A helical patch that mixes exposed hydrophobic side chains with charged ones poses a double problem: a binder must cover the greasy surface closely while accommodating the charges around it. Here that patch belongs to an HTH-type transcriptional repressor KstR2 C-terminal domain-containing protein from a Chloroflexota bacterium.

Target sequence: MKMTFEVQRLALESQLRIQLRRHSYQDMLCKLIEEAIREGVFRPVNPLLATRTILALLTPAVYTTRPTGTPEQMMAEALDIFYHGVIIP

Starting binder, 74 residues: MSLEEYTEEYLKKFEKRKKSAGKKELKVAVKELISELKNYLIEKIKSNDDDDDDEIQELIELLAILIVAEISLQ

This is the structural model for those sequences.
């Protein structure tokens, strides 16, 4: 019983650490996008929306049941779409 | 050192050096990290293990960070 409780507690702590890191990474991503806009590299876009957009573009390469190519091809095309959507022409 | 730790160390250097003579080194390092992250992510996808879902999401976030950093160095 005590051993089972300790294993469950360690698993919960590991999950909490993972969630905290993910929130931190999303904040870092948003801050990098904000800086790119200020520096004139990105066109003016909502930085939270751009954060969600690049993450949403990459997710289908991992979880789609209807792949359009290899994971490598899907990631490359998704990033190309993002790039041409944010770069000042 | 894990890919997460390498990426976090890269971001510390990025903030200090992105407007300086160290920009070329940052461009090389980010391309190498992106390549390694893509390869590791693809290996995780091929394993098709549901227990990896939280790690895969974290890797997607790290990849997105490095891609934006790479674009910012152009």
């Amino acid at each position: 019983m005590k051993m089972t409780f300790e294993v469950q507690r360690l698993a919960l702590e590991s999950q909490l650490r993972i969630q905290l890191r993910r929130h931190s990474y999303q904040d870092m991503l948003c801050k990098l996008i904000e800086e790119a806009i200020r520096e004139g590299v990105f066109r003016p876009v909502n930085p939270l929306l751009a954060t969600r957009t690049i993450l949403a573009l990459l997710t289908p390469a991992v979880y789609t049941t209807r792949p359009t190519g290899t994971p490598e091809q899907m990631m490359a095309e998704a990033l190309d779409i993002f790039y041409h959507g944010v770069i000042i022409p | 050192m894990s890919l997460e730790e390498y990426t976090e160390e890269y971001l510390k250097k990025f903030e200090k050096r992105k407007k300086s003579a160290g920009k070329k080194e940052l461009k090389v390092a980010v391309k190498e990290l992106i390549s390694e992250l893509k390869n590791y992510l693809i290996e995780k996808i091929k394993s098709n293990d549901d227990d990896d879902d939280d790690e895969i999401q974290e890797l997607i976030e790290l990849l997105a960070i490095l891609i934006v950093a790479e674009i910012s160095l152009q």

All structures and binding effects below are computed predictions, and none has been measured. Each variant is compared with its parent, the best design so far. Mutated residues always belong to the binder, and the partners they touch belong to the target. The binder's third helix, which includes positions 53 to 71, supplies most of the interface.

D54M + A64D + I67V replaces Asp54, which rests on target Ile18; Ala64, on Leu29 and Ile54; and Ile67, on Ile54 and Leu79. Can this be regarded as beneficial for predicted binding?

Result: No, it is predicted to be highly detrimental, and no reliable complex emerges. Burying aspartate among hydrophobic side chains is a likely cause, since it must shed water without gaining a partner.

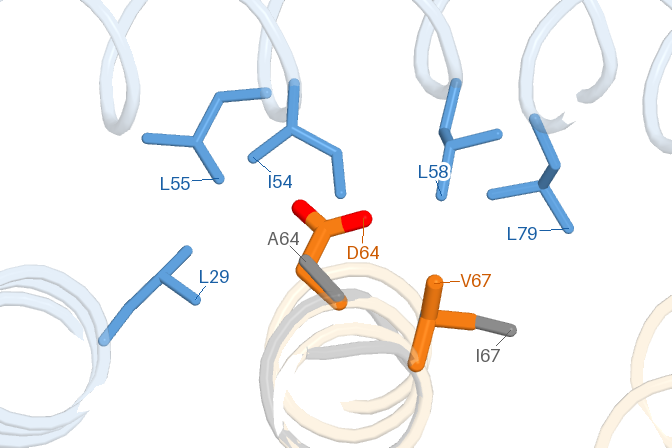
A64D and I67V near target Leu29, Ile54 and Leu79, with old side chains gray, new ones orange and target residues blue. These views use one predicted model apiece and draw its polar contacts as dashes; the description keeps to bonds found in a majority of the models.

I56Y + I67W + I71W puts aromatics in place of Ile56, on target Val62 and Tyr63; Ile67, on Ile54 and Leu79; and Ile71, on Phe42, Phe82, Tyr83 and Ile87. What happens to predicted binding?

Result: It likely goes down. Tyr56 loses Tyr63, Trp67 trades Ile54 for Leu58, and Trp71 trades Ile87 for Leu79. Contacts along the binder's first helix also change, suggesting that the rings displace the binder.

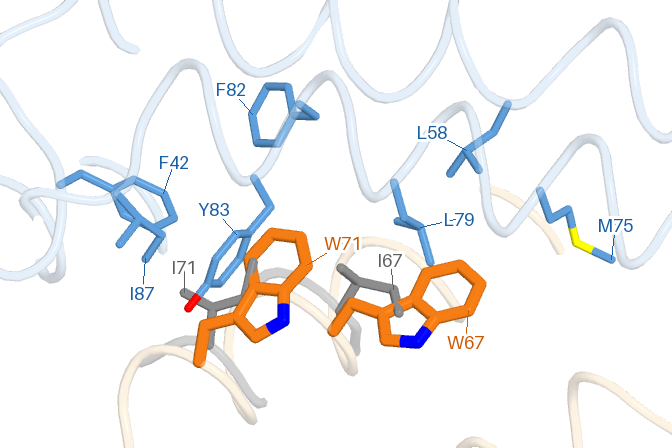
I71W and I67W near target Phe42, Leu58, Leu79 and Phe82.

I42R + L63W + A64H alters Ile42, in the second helix against target Glu72 and Met75; Leu63, grazing Leu58 and Met75; and Ala64, on Leu29 and Ile54. How does this variant compare with its parent?

Result: It is predicted to bind far worse, with no dependable placement. Histidine, like aspartate, may be too large and polar for position 64.

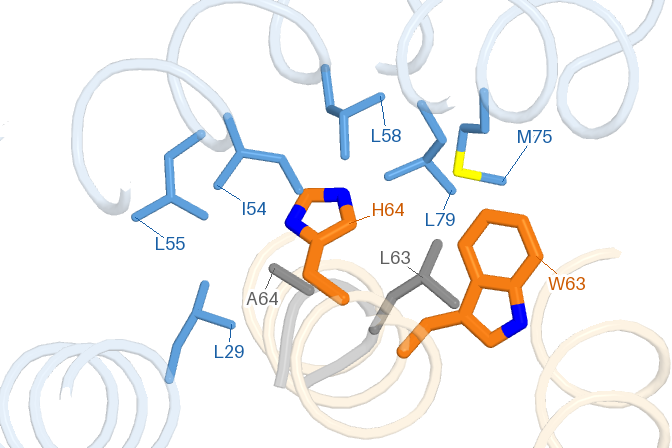
A64H and L63W near target Leu29, Ile54, Leu58 and Met75.

E4L + E15Q + Q57D changes Glu4 and Glu15, first-helix residues brushing target Tyr25 and Leu32 respectively, and Gln57, which lies against Arg22. What happens to computed affinity?

Result: Computed affinity rises, and this variant becomes the parent. Asp57 forms a salt bridge with Arg22 and a hydrogen bond to target Tyr63. Gln15 settles on Leu32 and hydrogen-bonds to Glu35, while Leu4 remains peripheral. Charge matching plausibly helps, with an acid arriving beside arginine and another departing from beside glutamate.

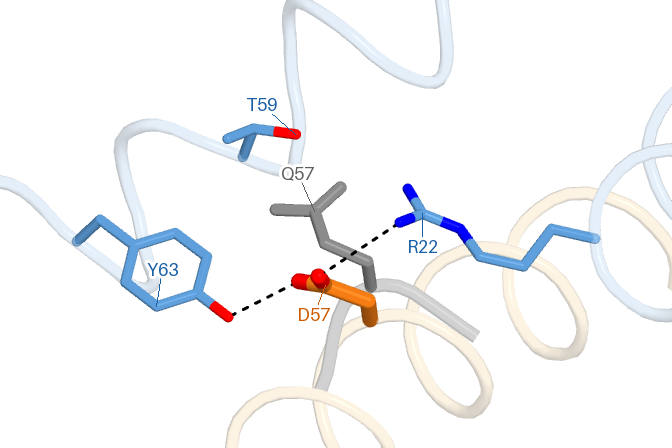
Q57D near target Arg22, Thr59 and Tyr63.

K18N + I45Q + I71Y affects Lys18, salt-bridged to target Glu39; Ile45, on Val62 and Pro71; and Ile71, on Phe42, Phe82 and Tyr83. Is this bad news for predicted binding?

Result: Yes, the prediction is weaker binding. Asn18 has no stable partner and Gln45 loses Pro71. Tyr71 adds Ile87, but apparently this cannot offset the lost charge pairing and packing.

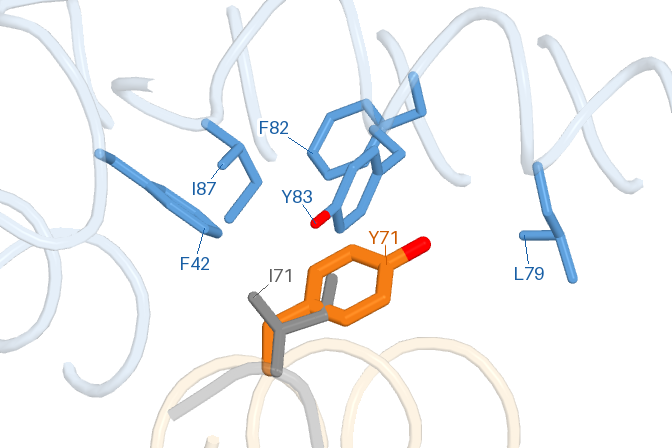
I71Y near target Phe42, Phe82, Tyr83 and Ile87, with the old binder laid onto the new pose.

D57Y + E61K + V68A replaces Asp57, bonded to target Arg22 and Tyr63; Glu61, bonded to Arg22 and Gln26 and lying on Tyr25 and Leu55; and Val68, on Leu29, Leu32 and Ile33. Does the modelled interaction benefit?

Result: No, predicted binding suffers greatly, and the binder finds no convincing position. Arg22 would lose both acidic partners and face a lysine, while alanine probably underfills the space at 68.

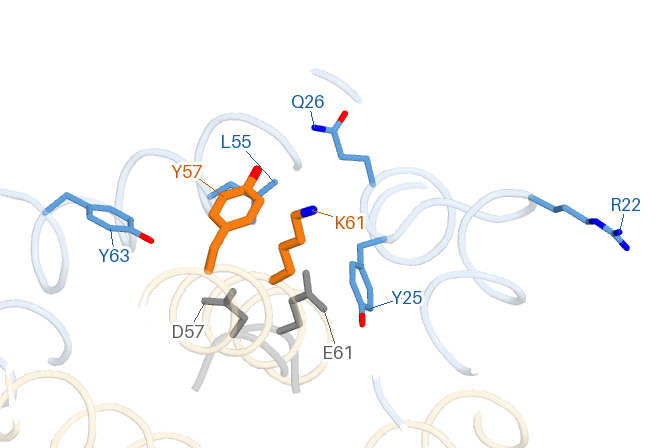
E61K and D57Y near target Arg22, Tyr25, Gln26 and Tyr63.

F14S + D57V + E61V removes Phe14, which covers target Leu32, and the same acids paired with Arg22. What becomes of predicted binding?

Result: It likely drops sharply. Ser14 holds no lasting contact. Val57 still touches Arg22, and Val61 touches Tyr25 and Leu55, but neither can form a salt bridge. Leaving the arginine without either acid probably contributes.

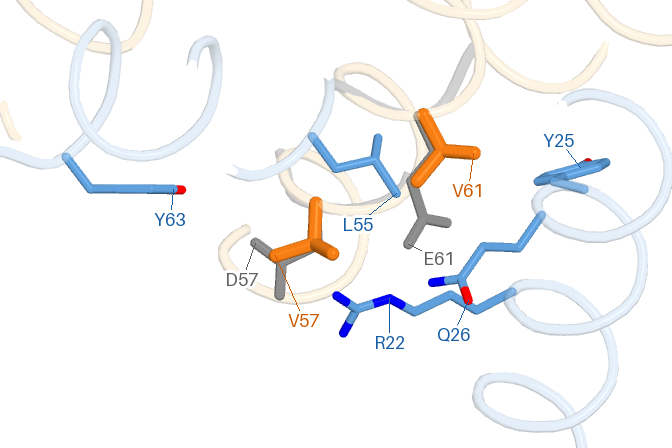
E61V and D57V near target Arg22, Tyr25 and Leu55.

F14L + L62D + V68Y changes Phe14, on target Leu32; Leu62, on Tyr25; and Val68, on Leu29, Leu32 and Ile33. How does it fare against the parent?

Result: It is predicted to bind far worse, without a trustworthy arrangement. Tyrosine may overfill the hollow at 68, and Asp62 puts charge where leucine covered a ring.

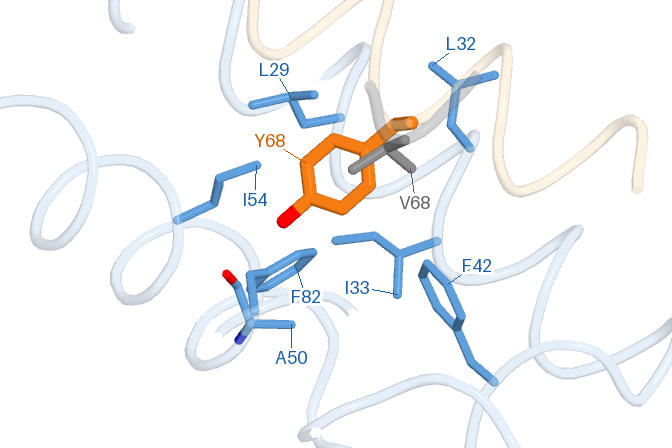
V68Y near target Leu29, Leu32, Ile33 and Phe42.

L4A + D53E + D54E shortens Leu4, barely reaching target Tyr25, and lengthens Asp53, grazing Tyr63, and Asp54, on Ile18. How does computed affinity respond?

Result: Computed affinity holds about steady, and the parent stays. Ala4 makes no stable contact, Glu53 leans on target Tyr63 and Glu54 keeps Ile18. These edge positions seem tolerant of length when charge is preserved.

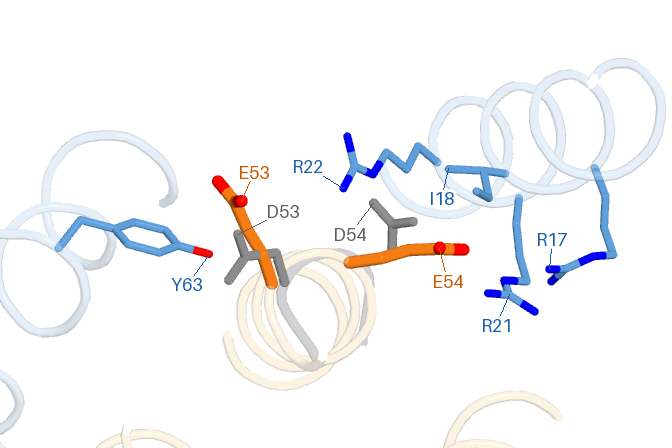
D54E and D53E near target Ile18, Arg21 and Tyr63.

F14I + E61D + I67M replaces Phe14, on target Leu32; Glu61, spanning Arg22, Tyr25, Gln26 and Leu55; and Ile67, on Ile54 and Leu79. Is this bad news for the modelled interaction?

Result: Yes, predicted binding is much weaker. Ile14 loses Leu32, and Met67 trades Ile54 for Leu58. Asp61 keeps its salt bridge and Tyr25 but misses Gln26 and Leu55, suggesting that reach matters here.

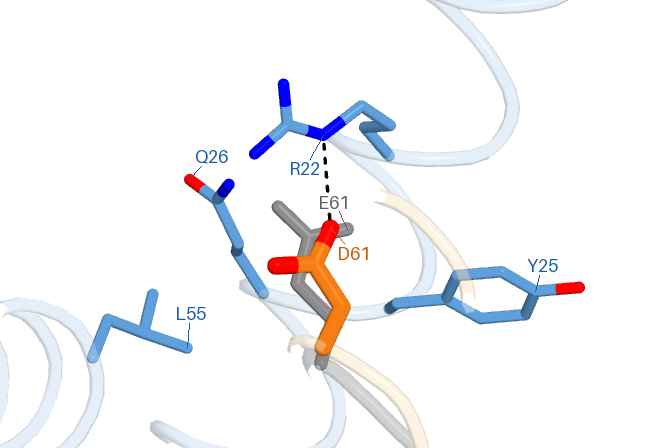
E61D near target Arg22, Tyr25, Gln26 and Leu55.

E61D + I67R + V68I shortens the same glutamate and alters Ile67, on target Ile54 and Leu79, and Val68, on Leu29, Leu32 and Ile33. Is this beneficial for predicted binding?

Result: No, it is predicted to be detrimental. Ile68 adds Phe42, Ile54 and Phe82, but Asp61 again falls short of Gln26 and Leu55, and Arg67 retains only Leu79. Charge in hydrophobic surroundings may outweigh the added packing.

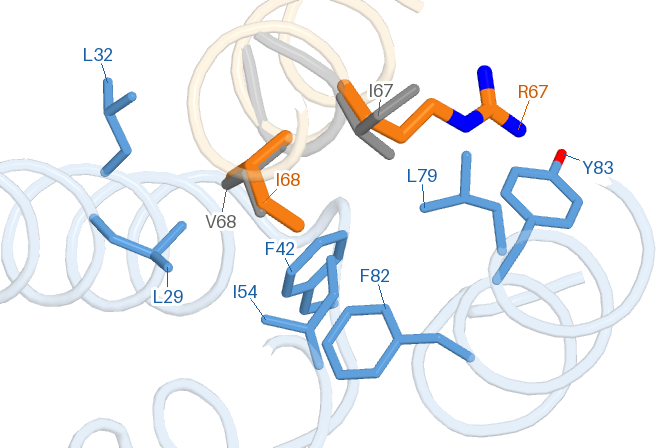
V68I and I67R near target Leu29, Phe42, Ile54 and Leu79.

K38R + V68F + Q74F changes Lys38, grazing target Met75; Val68, on Leu29, Leu32 and Ile33; and the terminal Gln74, on Val41. What happens to predicted binding?

Result: It likely falls steeply, and no credible complex forms. As with tyrosine, a ring at 68 may be too bulky to let the helix seat.

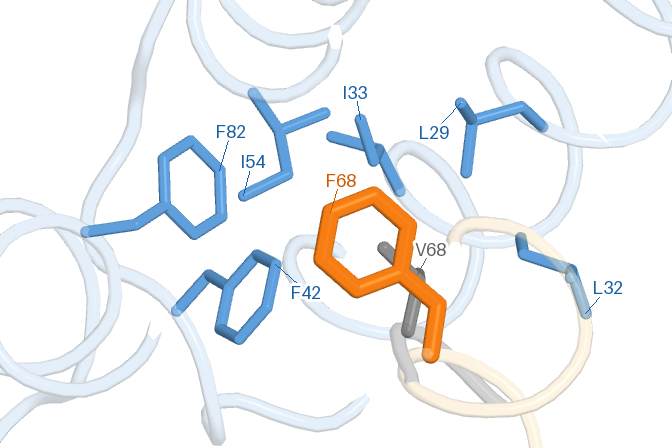
V68F near target Leu29, Leu32, Ile33 and Phe42.

L11Y + K38V + I65S alters Leu11 and Lys38, which skim target Met28 and Met75 respectively, and Ile65, on Tyr25, Met28 and Leu29. How does this compare with the parent?

Result: It is predicted to bind far worse. Tyr11 packs against Met28 and Leu32, and Val38 against Met75, but Ser65 scarcely reaches its neighbours. Peripheral gains apparently cannot repay a central hydrophobic gap.

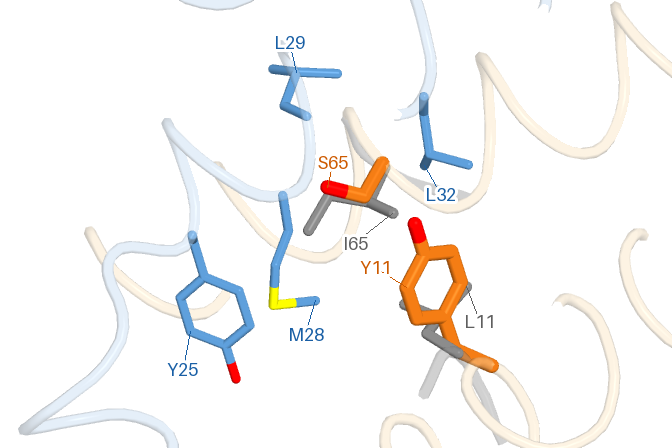
I65S and L11Y near target Tyr25, Met28, Leu29 and Leu32, with the old binder laid onto the new pose.

L11M + Q15N + D57G replaces Leu11, skimming target Met28; Gln15, engaging Leu32 and Glu35; and Asp57, bonded to Arg22 and Tyr63. What happens to computed affinity?

Result: Computed affinity falls sharply. Met11 and Asn15 have no steady partners, and Gly57 hardly touches the target. Lost polar bonds probably contribute, and glycine can also destabilize a helix.

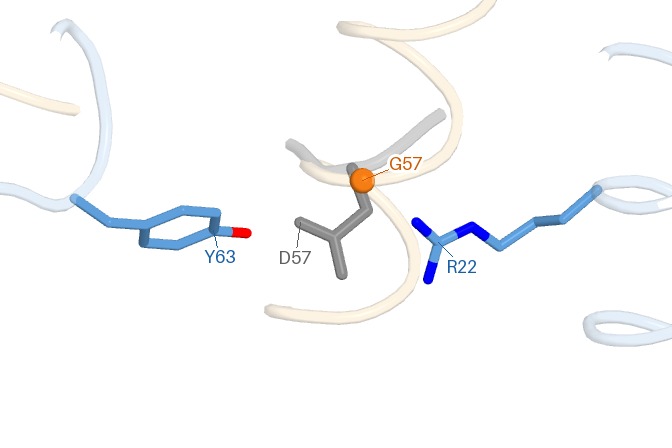
D57G near target Arg22 and Tyr63.

I60V + I65V + A69E trims Ile60, on target Leu58 and Val62, and Ile65, on Tyr25, Met28 and Leu29, and enlarges Ala69, grazing Leu32. Is this bad news for predicted binding?

Result: Yes, predicted binding weakens. Glu69 reaches Leu32, but Val60 loses Val62 and Val65 loses Tyr25. Valine seems too short at these central positions.

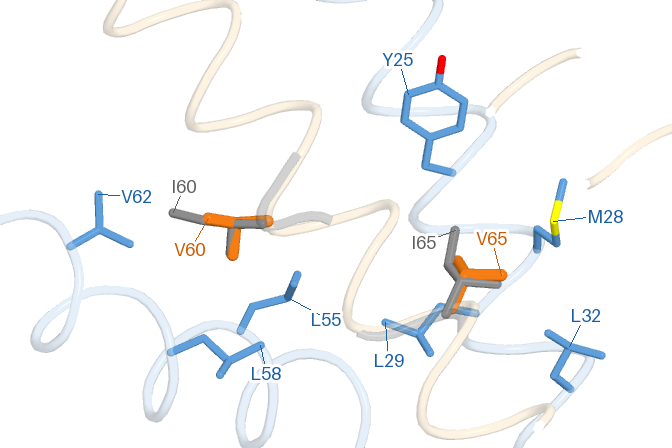
I65V and I60V near target Tyr25, Leu29, Leu58 and Val62.

E8I + V68T + I71G changes Glu8, on target Tyr25; Val68, on Leu29, Leu32 and Ile33; and Ile71, on Phe42, Phe82 and Tyr83. Can this be considered beneficial in the model?

Result: No, it is predicted to harm binding. Ile8 and Gly71 barely meet the target, and Thr68 trades Leu32 for Phe42. Uncovering the aromatic cluster and placing a hydroxyl among hydrophobic residues are plausible costs.

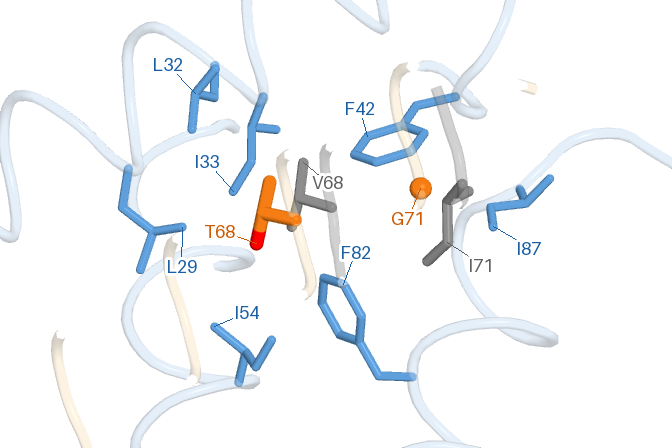
V68T and I71G near target Leu29, Ile33, Phe42 and Phe82.

K46E + E58Q + I60L alters Lys46, salt-bridged to target Glu72; Glu58, salt-bridged to Arg21 and lying on Tyr25; and Ile60, on Leu58 and Val62. What happens to predicted binding?

Result: It likely goes up, and this variant becomes the parent. Glu46 loses its partner, and Leu60 keeps the same neighbours. Gln58 rests on Arg21 and hydrogen-bonds to Tyr25, while binder Asp54 takes over the Arg21 salt bridge. That rearrangement may help, though the contacts do not clearly explain the gain.

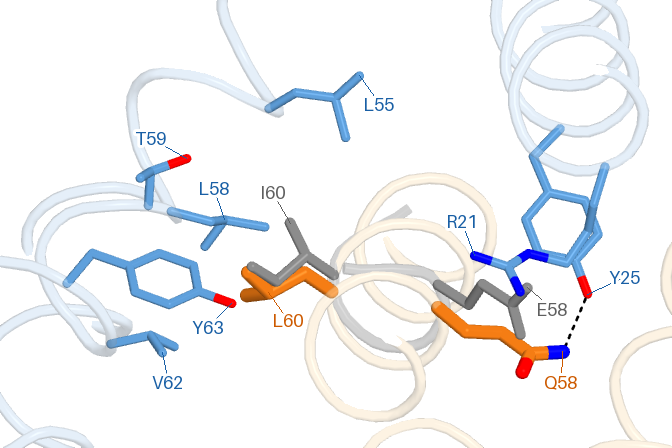
I60L and E58Q near target Arg21, Tyr25, Leu58 and Val62.

K12Q + L60I + I65M replaces Lys12, on target Met28; Leu60, on Leu58 and Val62; and Ile65, on Tyr25, Met28 and Leu29. How does it compare with the parent?

Result: It is predicted to bind comparably, so the parent stays. All keep their partners, and Met65 adds Leu32. Similarly sized hydrophobic side chains appear interchangeable at 60 and 65.

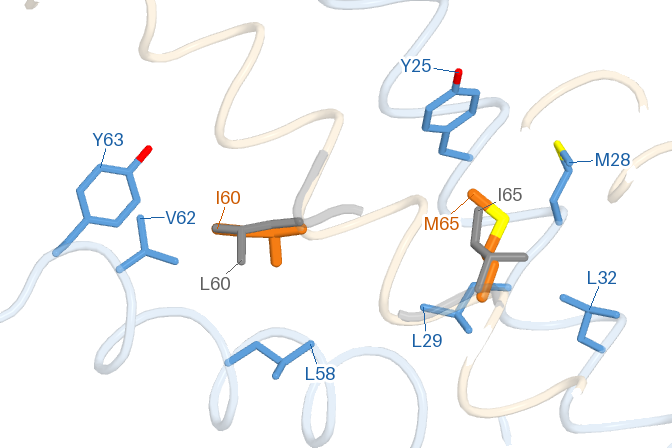
I65M and L60I near target Tyr25, Leu32, Leu58 and Val62.

E61Y + L63Y + I71M changes Glu61, now resting only on target Tyr25 and Leu55; Leu63, grazing Met75; and Ile71, on Phe42, Phe82 and Tyr83. What happens to computed affinity?

Result: Computed affinity rises, and the mutations are kept. Tyr61 spans Arg22, Tyr25 and Leu55, binder Tyr63 covers Leu58, Met75 and Leu79, and Met71 preserves its aromatic contacts. Binder Lys38 gains a salt bridge to Glu72, and Asp57 gains one to Arg21. The rings probably fill spare room, while Asp57 supplies the charge facing Arg22.

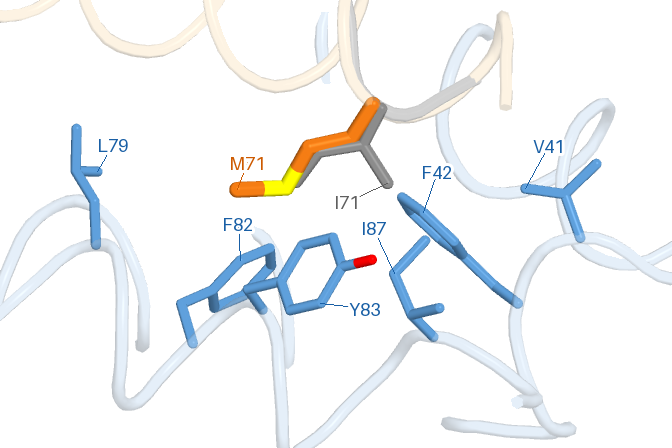
I71M near target Phe42, Phe82 and Tyr83.

The best design overall combines E4L + E15Q + Q57D, K46E + E58Q + I60L and E61Y + L63Y + I71M. It has a confidently modelled interface and is predicted to bind far better than the starting binder.

Final sequence: MSLLEYTEEYLKKFQKRKKSAGKKELKVAVKELISELKNYLIEKIESNDDDDDDEIDQLLYLYAILIVAEMSLQ

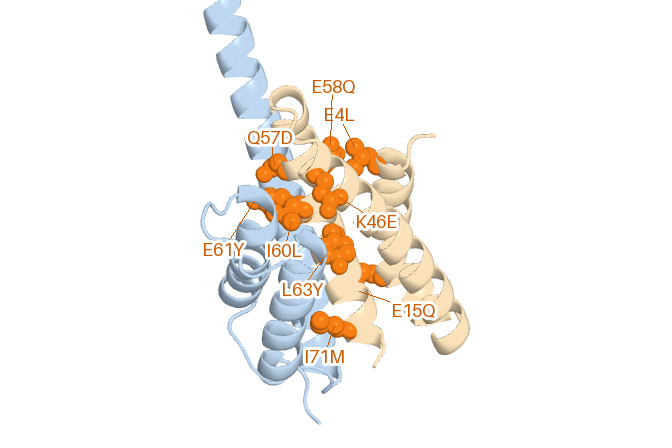
The whole final complex, with the target pale blue, the binder pale orange and side chains that differ from the start as orange spheres.

Because mutations always arrive together, preferences at single positions remain inferences. The predictions favor a closely fitted hydrophobic face on the binder's third helix: alanine at 64 against target Ile54, valine at 68 against Leu29 and Leu32, and isoleucine at 67 against Leu79. They favor medium-sized nonpolar side chains at 60, 65 and 71, covering the target's Leu58, Tyr25 and Phe82 regions respectively, and tyrosines at 61 and 63.

Around that core, the predictions favor acids at binder positions 54 and 57 facing target Arg21 and Arg22, glutamines at 15 and 58 for hydrogen bonds to Glu35 and Tyr25, Phe14 over Leu32, and Lys18 beside Glu39. They disfavor larger polar residues at 64, rings at 68, charge at 67, smaller side chains at 60, 61, 65 and 71, and losing the acid at 57.